Target, the PRC barrel domain of ribosome maturation factor RimM from Clostridium perfringens: EDEYFIVDLVGCTVVDTEGFEYGKIKDVIQTPSNDVYWVQGKKEVLVPVLKDIVLDINMDEKLITIRPSGEW

Starting design, an 85-residue minibinder: RPPKKKKQIIRRSSKPSSREDAIAFIREFKELLKKLVRKLRRESKNRDKDRIREILYNFISILRDYYPDLDDDYDFDDILNDAFN

Predicted starting complex, target first:
């Protein structure tokens, strides 16, 4: 099932499909219509939690894979 | 009212598929930006306004792919300036 606790997501490593490691989730900002991962590390970014952007969530590895963007 | 940072459940969303869902997001967008500005400012005393604006403009740019009317309906400079006040 595609549901996760925020406490479990914080600390997961965020990488893209080209192999760049952005950092770790510091916080998840929840809104009624869209949620946002706040990632800190080599780059500090805000990732909208959309299926087209957040491609895979592997809780066994604490690893989240996102689509690469030139804007990151 | 969403609970803060407890065992809240998050799932990945699909693009809005209805006009009603898109309108709800646009209505909330200004408050989302204000919330993000507060969080970014709180977490780094050394972070300047230009760096925070850069992070937020990157976020807005990504969202434009999913909500193309955002640029037409909002002046993002005014929204971000207001949020810093």

The binder's strand 1 and the following loop pair with the target backbone at Y4 and I6. Helix 1 runs from the target's T31–N34 loop across I29 and W38 to K26 and D27. Helix 2 covers a hydrophobic patch formed by target V36, L46, P48 and W72.

All structures and outcomes here are computed predictions, with nothing measured in the lab. Each trial makes substitutions in the current lead, the best binder design so far.

Trial 1 makes N58I and F59V in helix 2. N58 hydrogen-bonds to the backbone of target E71, and F59 rests on target V36, L46 and P48. Predicted affinity falls sharply. The variant cannot be placed reliably, but removing both a hydrogen-bonding amide and a large ring plausibly loosens the helix.

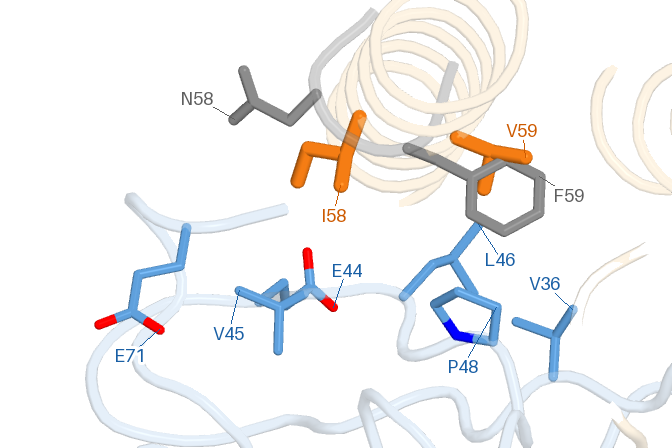
F59V and N58I near target V36, L46, P48 and E71, with old side chains gray, new ones orange and target residues blue. Dashes in these pictures mark polar contacts in a single prediction; the text goes by what most predictions agree on, which may be fewer bonds.

Trial 2 pairs E28D with I62T. E28 touches target P32 and hydrogen-bonds to S33, while I62 lies against target P48 and W72. The variant is predicted to bind more weakly. D28 adds contacts with the target loop, but T62 leaves P48 while gaining a hydrogen bond to the W72 backbone. Polar gains may not repay the lost hydrophobic bulk.

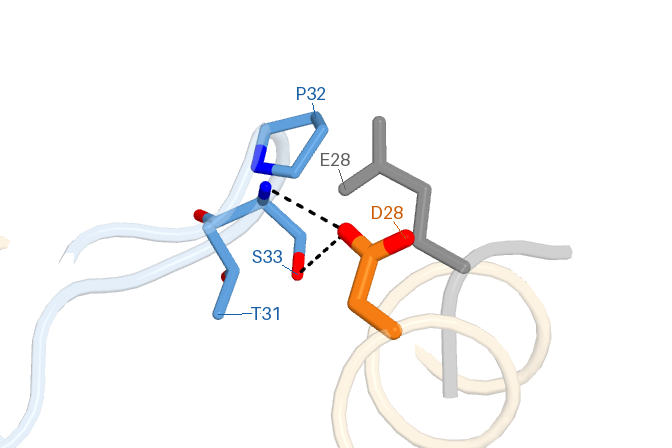
E28D beside target T31, P32 and S33.

Trial 3 introduces K7R and R12Y. K7 touches target F5 and V7; R12 reaches among target V49, K51, V54 and I57 and forms a salt bridge with D2. Predicted affinity is essentially unchanged, and the starting design remains the current lead. Y12 keeps only K51, while R7 gains a salt bridge to target E3 and a backbone hydrogen bond to Q30, so gains and losses may cancel.

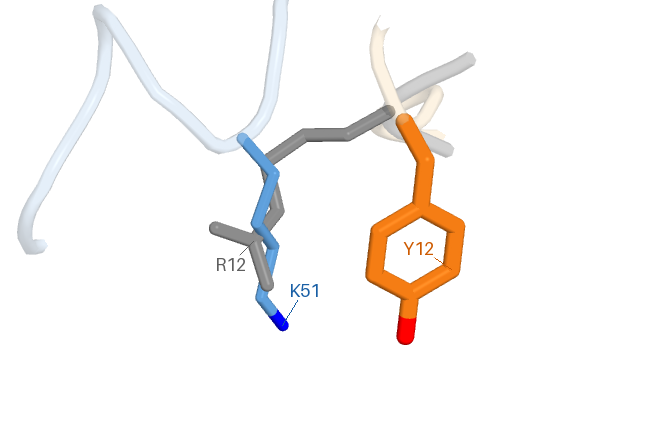
R12Y beside target K51, with the old binder laid onto the new pose.

Trial 4 combines E28A, at the contact with target P32 and S33, and L40R, where leucine leans on target W38. The modelled interface deteriorates badly. No dependable pose emerges, though alanine cannot keep the side-chain hydrogen bond, and arginine may fit a nonpolar contact poorly.

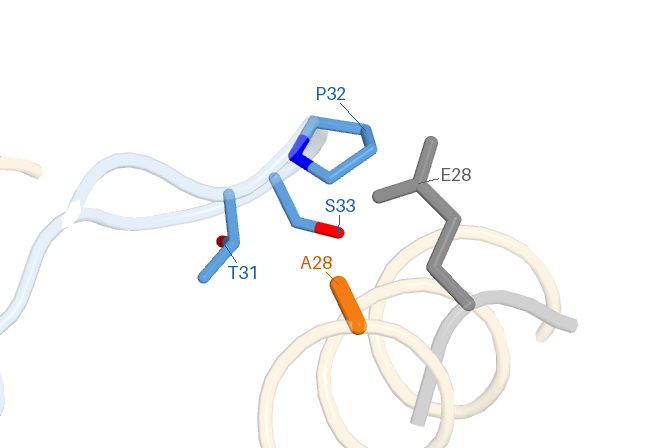
E28A beside target T31, P32 and S33.

Trial 5 shortens side chains touching target W38 through L40V and E43D; E43 also forms a salt bridge with target K26. This is a poorer predicted binder. V40 still meets W38, but D43 leaves it and only grazes K26. Shorter reach may make these contacts harder to hold.

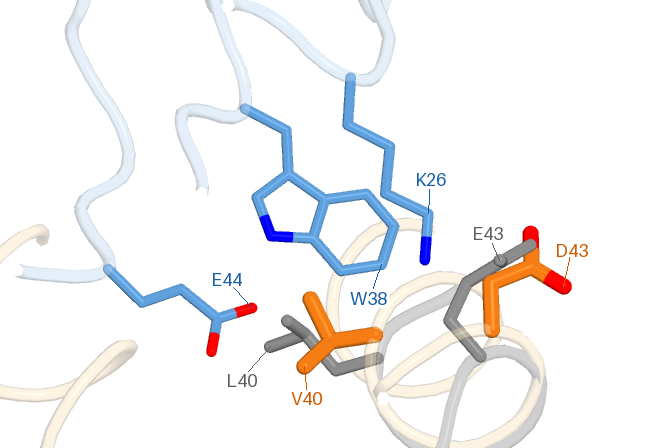
E43D and L40V with target K26, W38 and E44.

Trial 6 makes K39R and L40M. Both original residues touch target W38, and K39 also contacts target I29 and pairs with the charge of D27. Predicted affinity rises, and the variant becomes the current lead. R39 gives up I29 but lies against D27 and W38 with the salt bridge intact, while M40 stays on W38. Arginine's flat guanidinium and methionine's flexible chain may fit better around the indole, although their contributions cannot be separated.

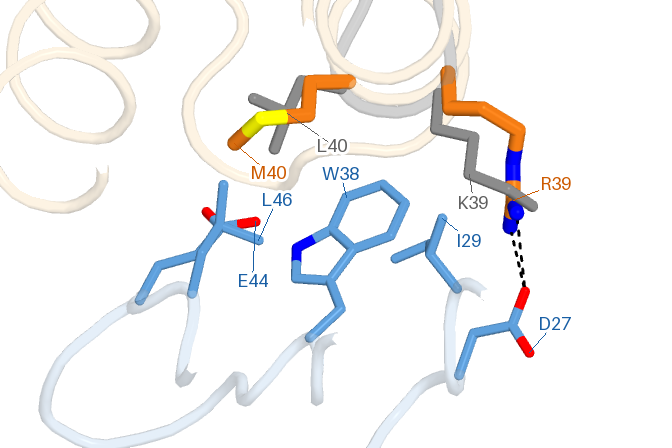
K39R and L40M with target D27, I29 and W38.

Trial 7 tests S14Y and F25T. S14 only brushes target L50 and K51, and F25 sits against target S33. The pair is predicted to impair binding. Y14 settles on K51, but T25 hardly reaches the target, and binder N58 loses target E71. The added tyrosine contact apparently fails to cover these losses.

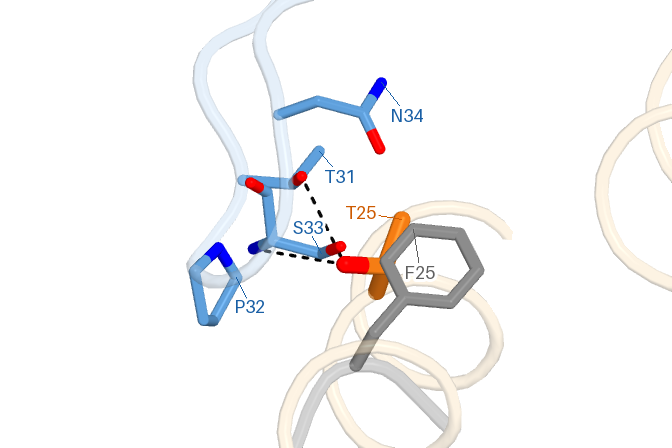
F25T near target T31–N34, with the old binder laid onto the new pose.

Trial 8 applies F25L and E28Q to residues touching target S33 and P32, respectively. The result is a far poorer predicted binder. Its placement is uncertain, so contacts cannot explain why such modest substitutions cost so much.

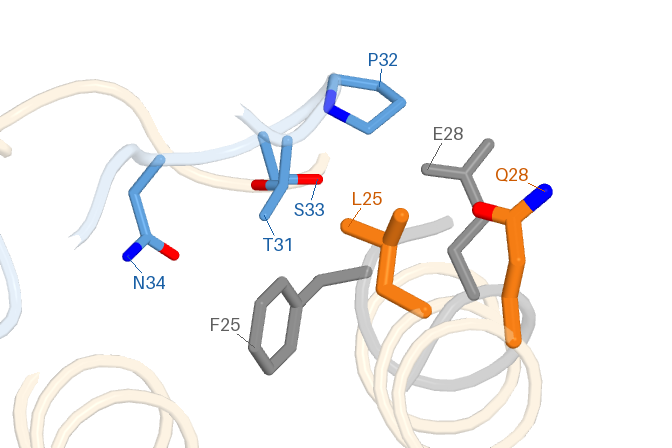
E28Q and F25L near target T31–N34, with the variant laid onto the earlier design's pose.

Trial 9 makes I55D and Y66L. I55 contacts target E44 and L46, while Y66 covers target L50, D52 and I53. Predicted affinity falls steeply. There is no trustworthy pose to inspect, but aspartate would put negative charge beside E44, and leucine probably covers less surface than tyrosine.

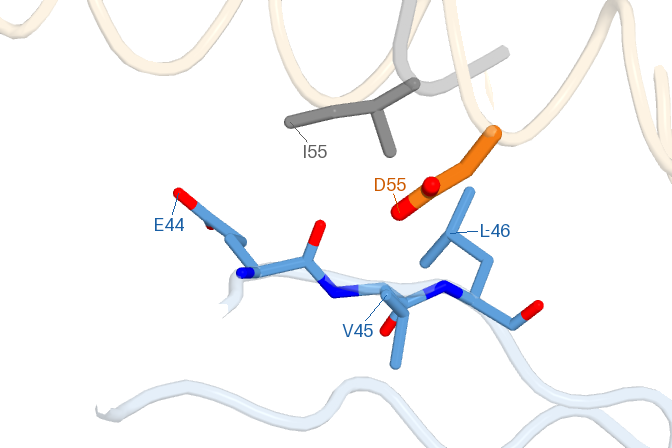
I55D near target E44, V45 and L46, with the variant laid onto the earlier design's pose.

Trial 10 brings in P2N and Q8S. P2 has no lasting target contact; Q8 pairs with the backbone of target I6 and touches Q30. The variant is predicted to bind more tightly and becomes the current lead, retaining R39 and M40. N2 stays free, whereas S8 hydrogen-bonds to target D35 and pairs with target Y4.

The strand has slipped by two residues. Binder K6 now pairs with target I6, and binder I10 pairs with target D2, taking R12's former place among target V49, K51, V54 and I57. A small hydroxyl side chain may favor this register, which gives a largely hydrophobic pocket an isoleucine, but Q8S is not tested alone.

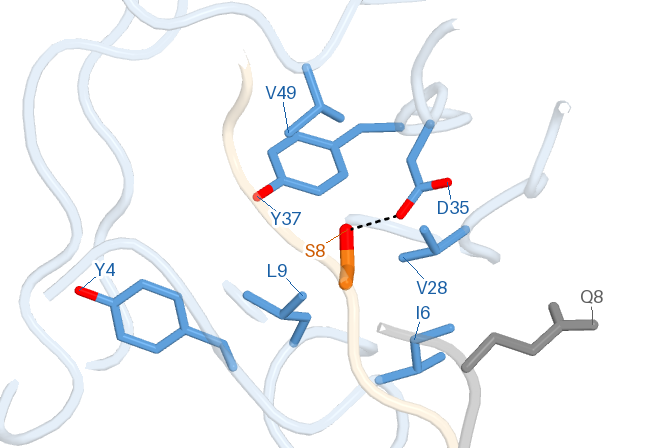
Q8S among target Y4, I6 and D35, with the old binder laid onto the new pose.

Trial 11 combines K5E and M40Y, at residues resting on target F5 and W38, respectively. The modelled interface deteriorates greatly. E5 keeps F5, but Y40 scarcely meets W38, and binder N58 loses target E71. The rigid ring may fit poorly, and glutamate may be unwelcome near the target's acidic N-terminus.

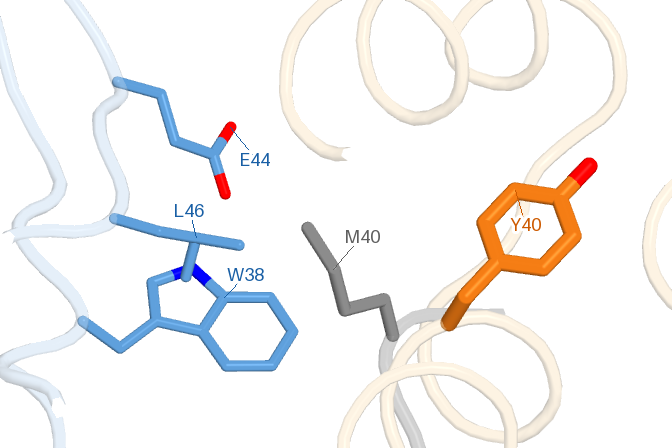
M40Y with target W38, E44 and L46.

Trial 12 makes K7H and R12I. K7 now lies along target E3, Y4 and F5, forming a salt bridge with E3, while R12 touches target K51. Predicted affinity falls. I12 contacts target L50 and K51, but H7 holds no stable contact, and binder K6 and I10 lose their pairing with target I6 and D2. A long, positive side chain at position 7 probably helps secure the strand.

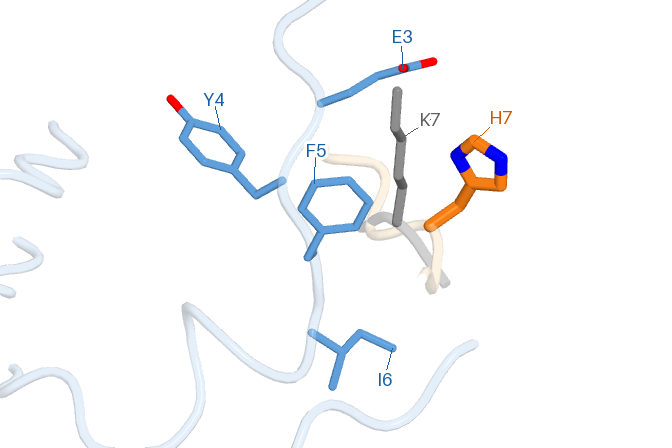
K7H beside target E3, Y4, F5 and I6.

Trial 13 swaps isomers with L32I and I62L. L32 touches target T31, and I62 contacts target P48, E71 and W72. The variant is predicted to bind far more weakly. I32 keeps T31 and L62 trades E71 for target I53, while the binder shifts and its strand returns to the earlier register. Side-chain branching may therefore influence how the whole binder sits.

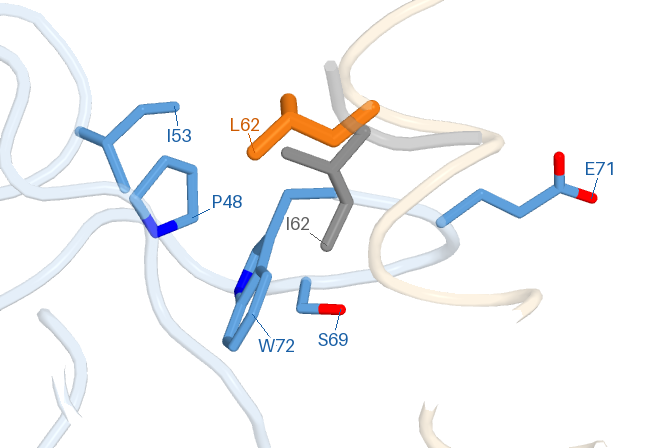
I62L among target P48, I53, E71 and W72.

Trial 14 joins E43D and I62T. E43 engages target K26 and W38, while I62 meets target P48, E71 and W72. Together they are predicted to impair binding. This time D43 keeps its salt bridge and T62 keeps P48, so losing those contacts cannot be the whole explanation for trials 5 and 2. Both T62 and binder N58 lose target E71, which may matter here.

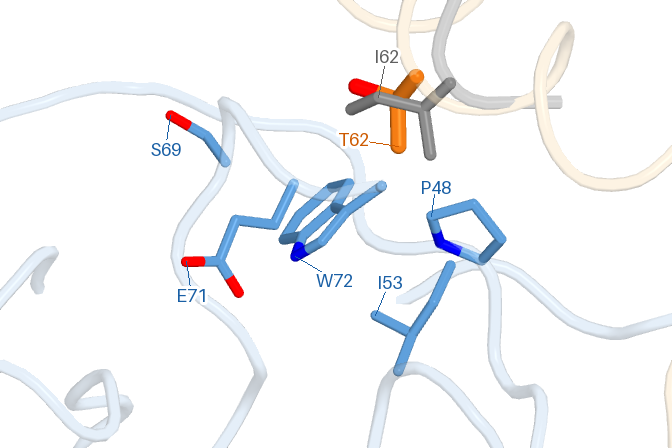
I62T among target P48, I53, E71 and W72.

Trial 15 tests S8G and I55L. S8 hydrogen-bonds to target Y4 and D35, and I55 touches target E44 and L46. Predicted affinity falls a long way. L55 keeps the same partners, but the binder moves and G8 pairs with target I6. Glycine, flexible and lacking a hydroxyl, probably holds the strand's register less well.

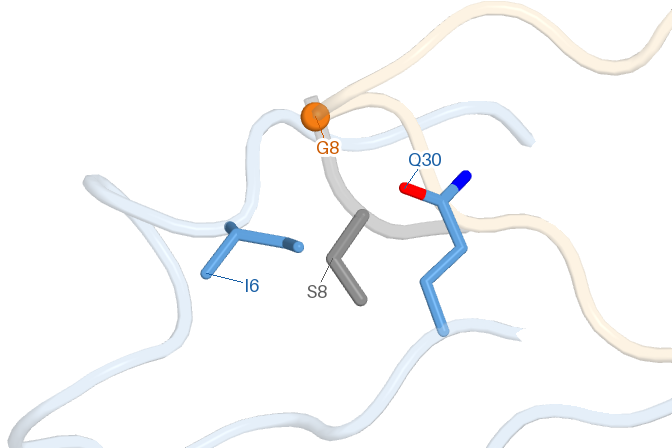
S8G near target I6 and Q30, with the old binder laid onto the new pose.

Trial 16 makes N58Q and L63V. N58 hydrogen-bonds to the backbone of target E71, and L63 rests on target P48. The modelled interface deteriorates severely. Q58 merely skims target K43, V63 hardly reaches P48, and binder S61 and I62 also lose E71. Side-chain length seems to matter at one or both positions.

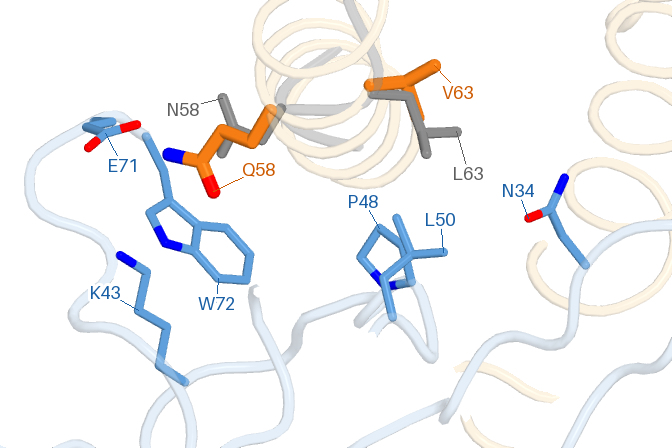
N58Q and L63V with target K43, P48 and E71.

The best design comes from trial 10 and carries P2N, Q8S, K39R and L40M. It is a far better predicted binder than the start, with a confidently modelled interface.

Final sequence: RNPKKKKSIIRRSSKPSSREDAIAFIREFKELLKKLVRRMRRESKNRDKDRIREILYNFISILRDYYPDLDDDYDFDDILNDAFN

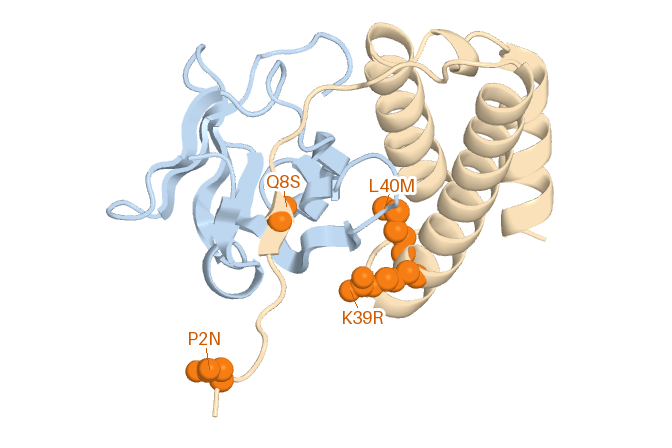
The whole final complex, with the target pale blue, the binder pale orange and side chains that differ from the start as orange spheres.

The predictions favor a binder strand paired along target D2–I6, with a positive residue at position 7 for target E3, serine at 8 for target D35, and isoleucine at 10 beside target V49, V54 and I57. On helix 1, they favor R39 and E43 opposite target D27 and K26, with flexible, nonpolar M40 on target W38. On helix 2, they favor bulky I55, F59, I62, L63 and Y66 over the target's hydrophobic surface, and N58 within reach of the target E71 backbone.

Because the substitutions come in pairs, individual preferences remain inferences. The predictions nevertheless argue against shrinking the hydrophobic residues of helix 2 or making them polar, shortening E43, placing arginine or tyrosine at 40, and putting glycine in the strand. Even conservative swaps at binder positions 25 and 28, or 32 and 62, can carry a large predicted cost.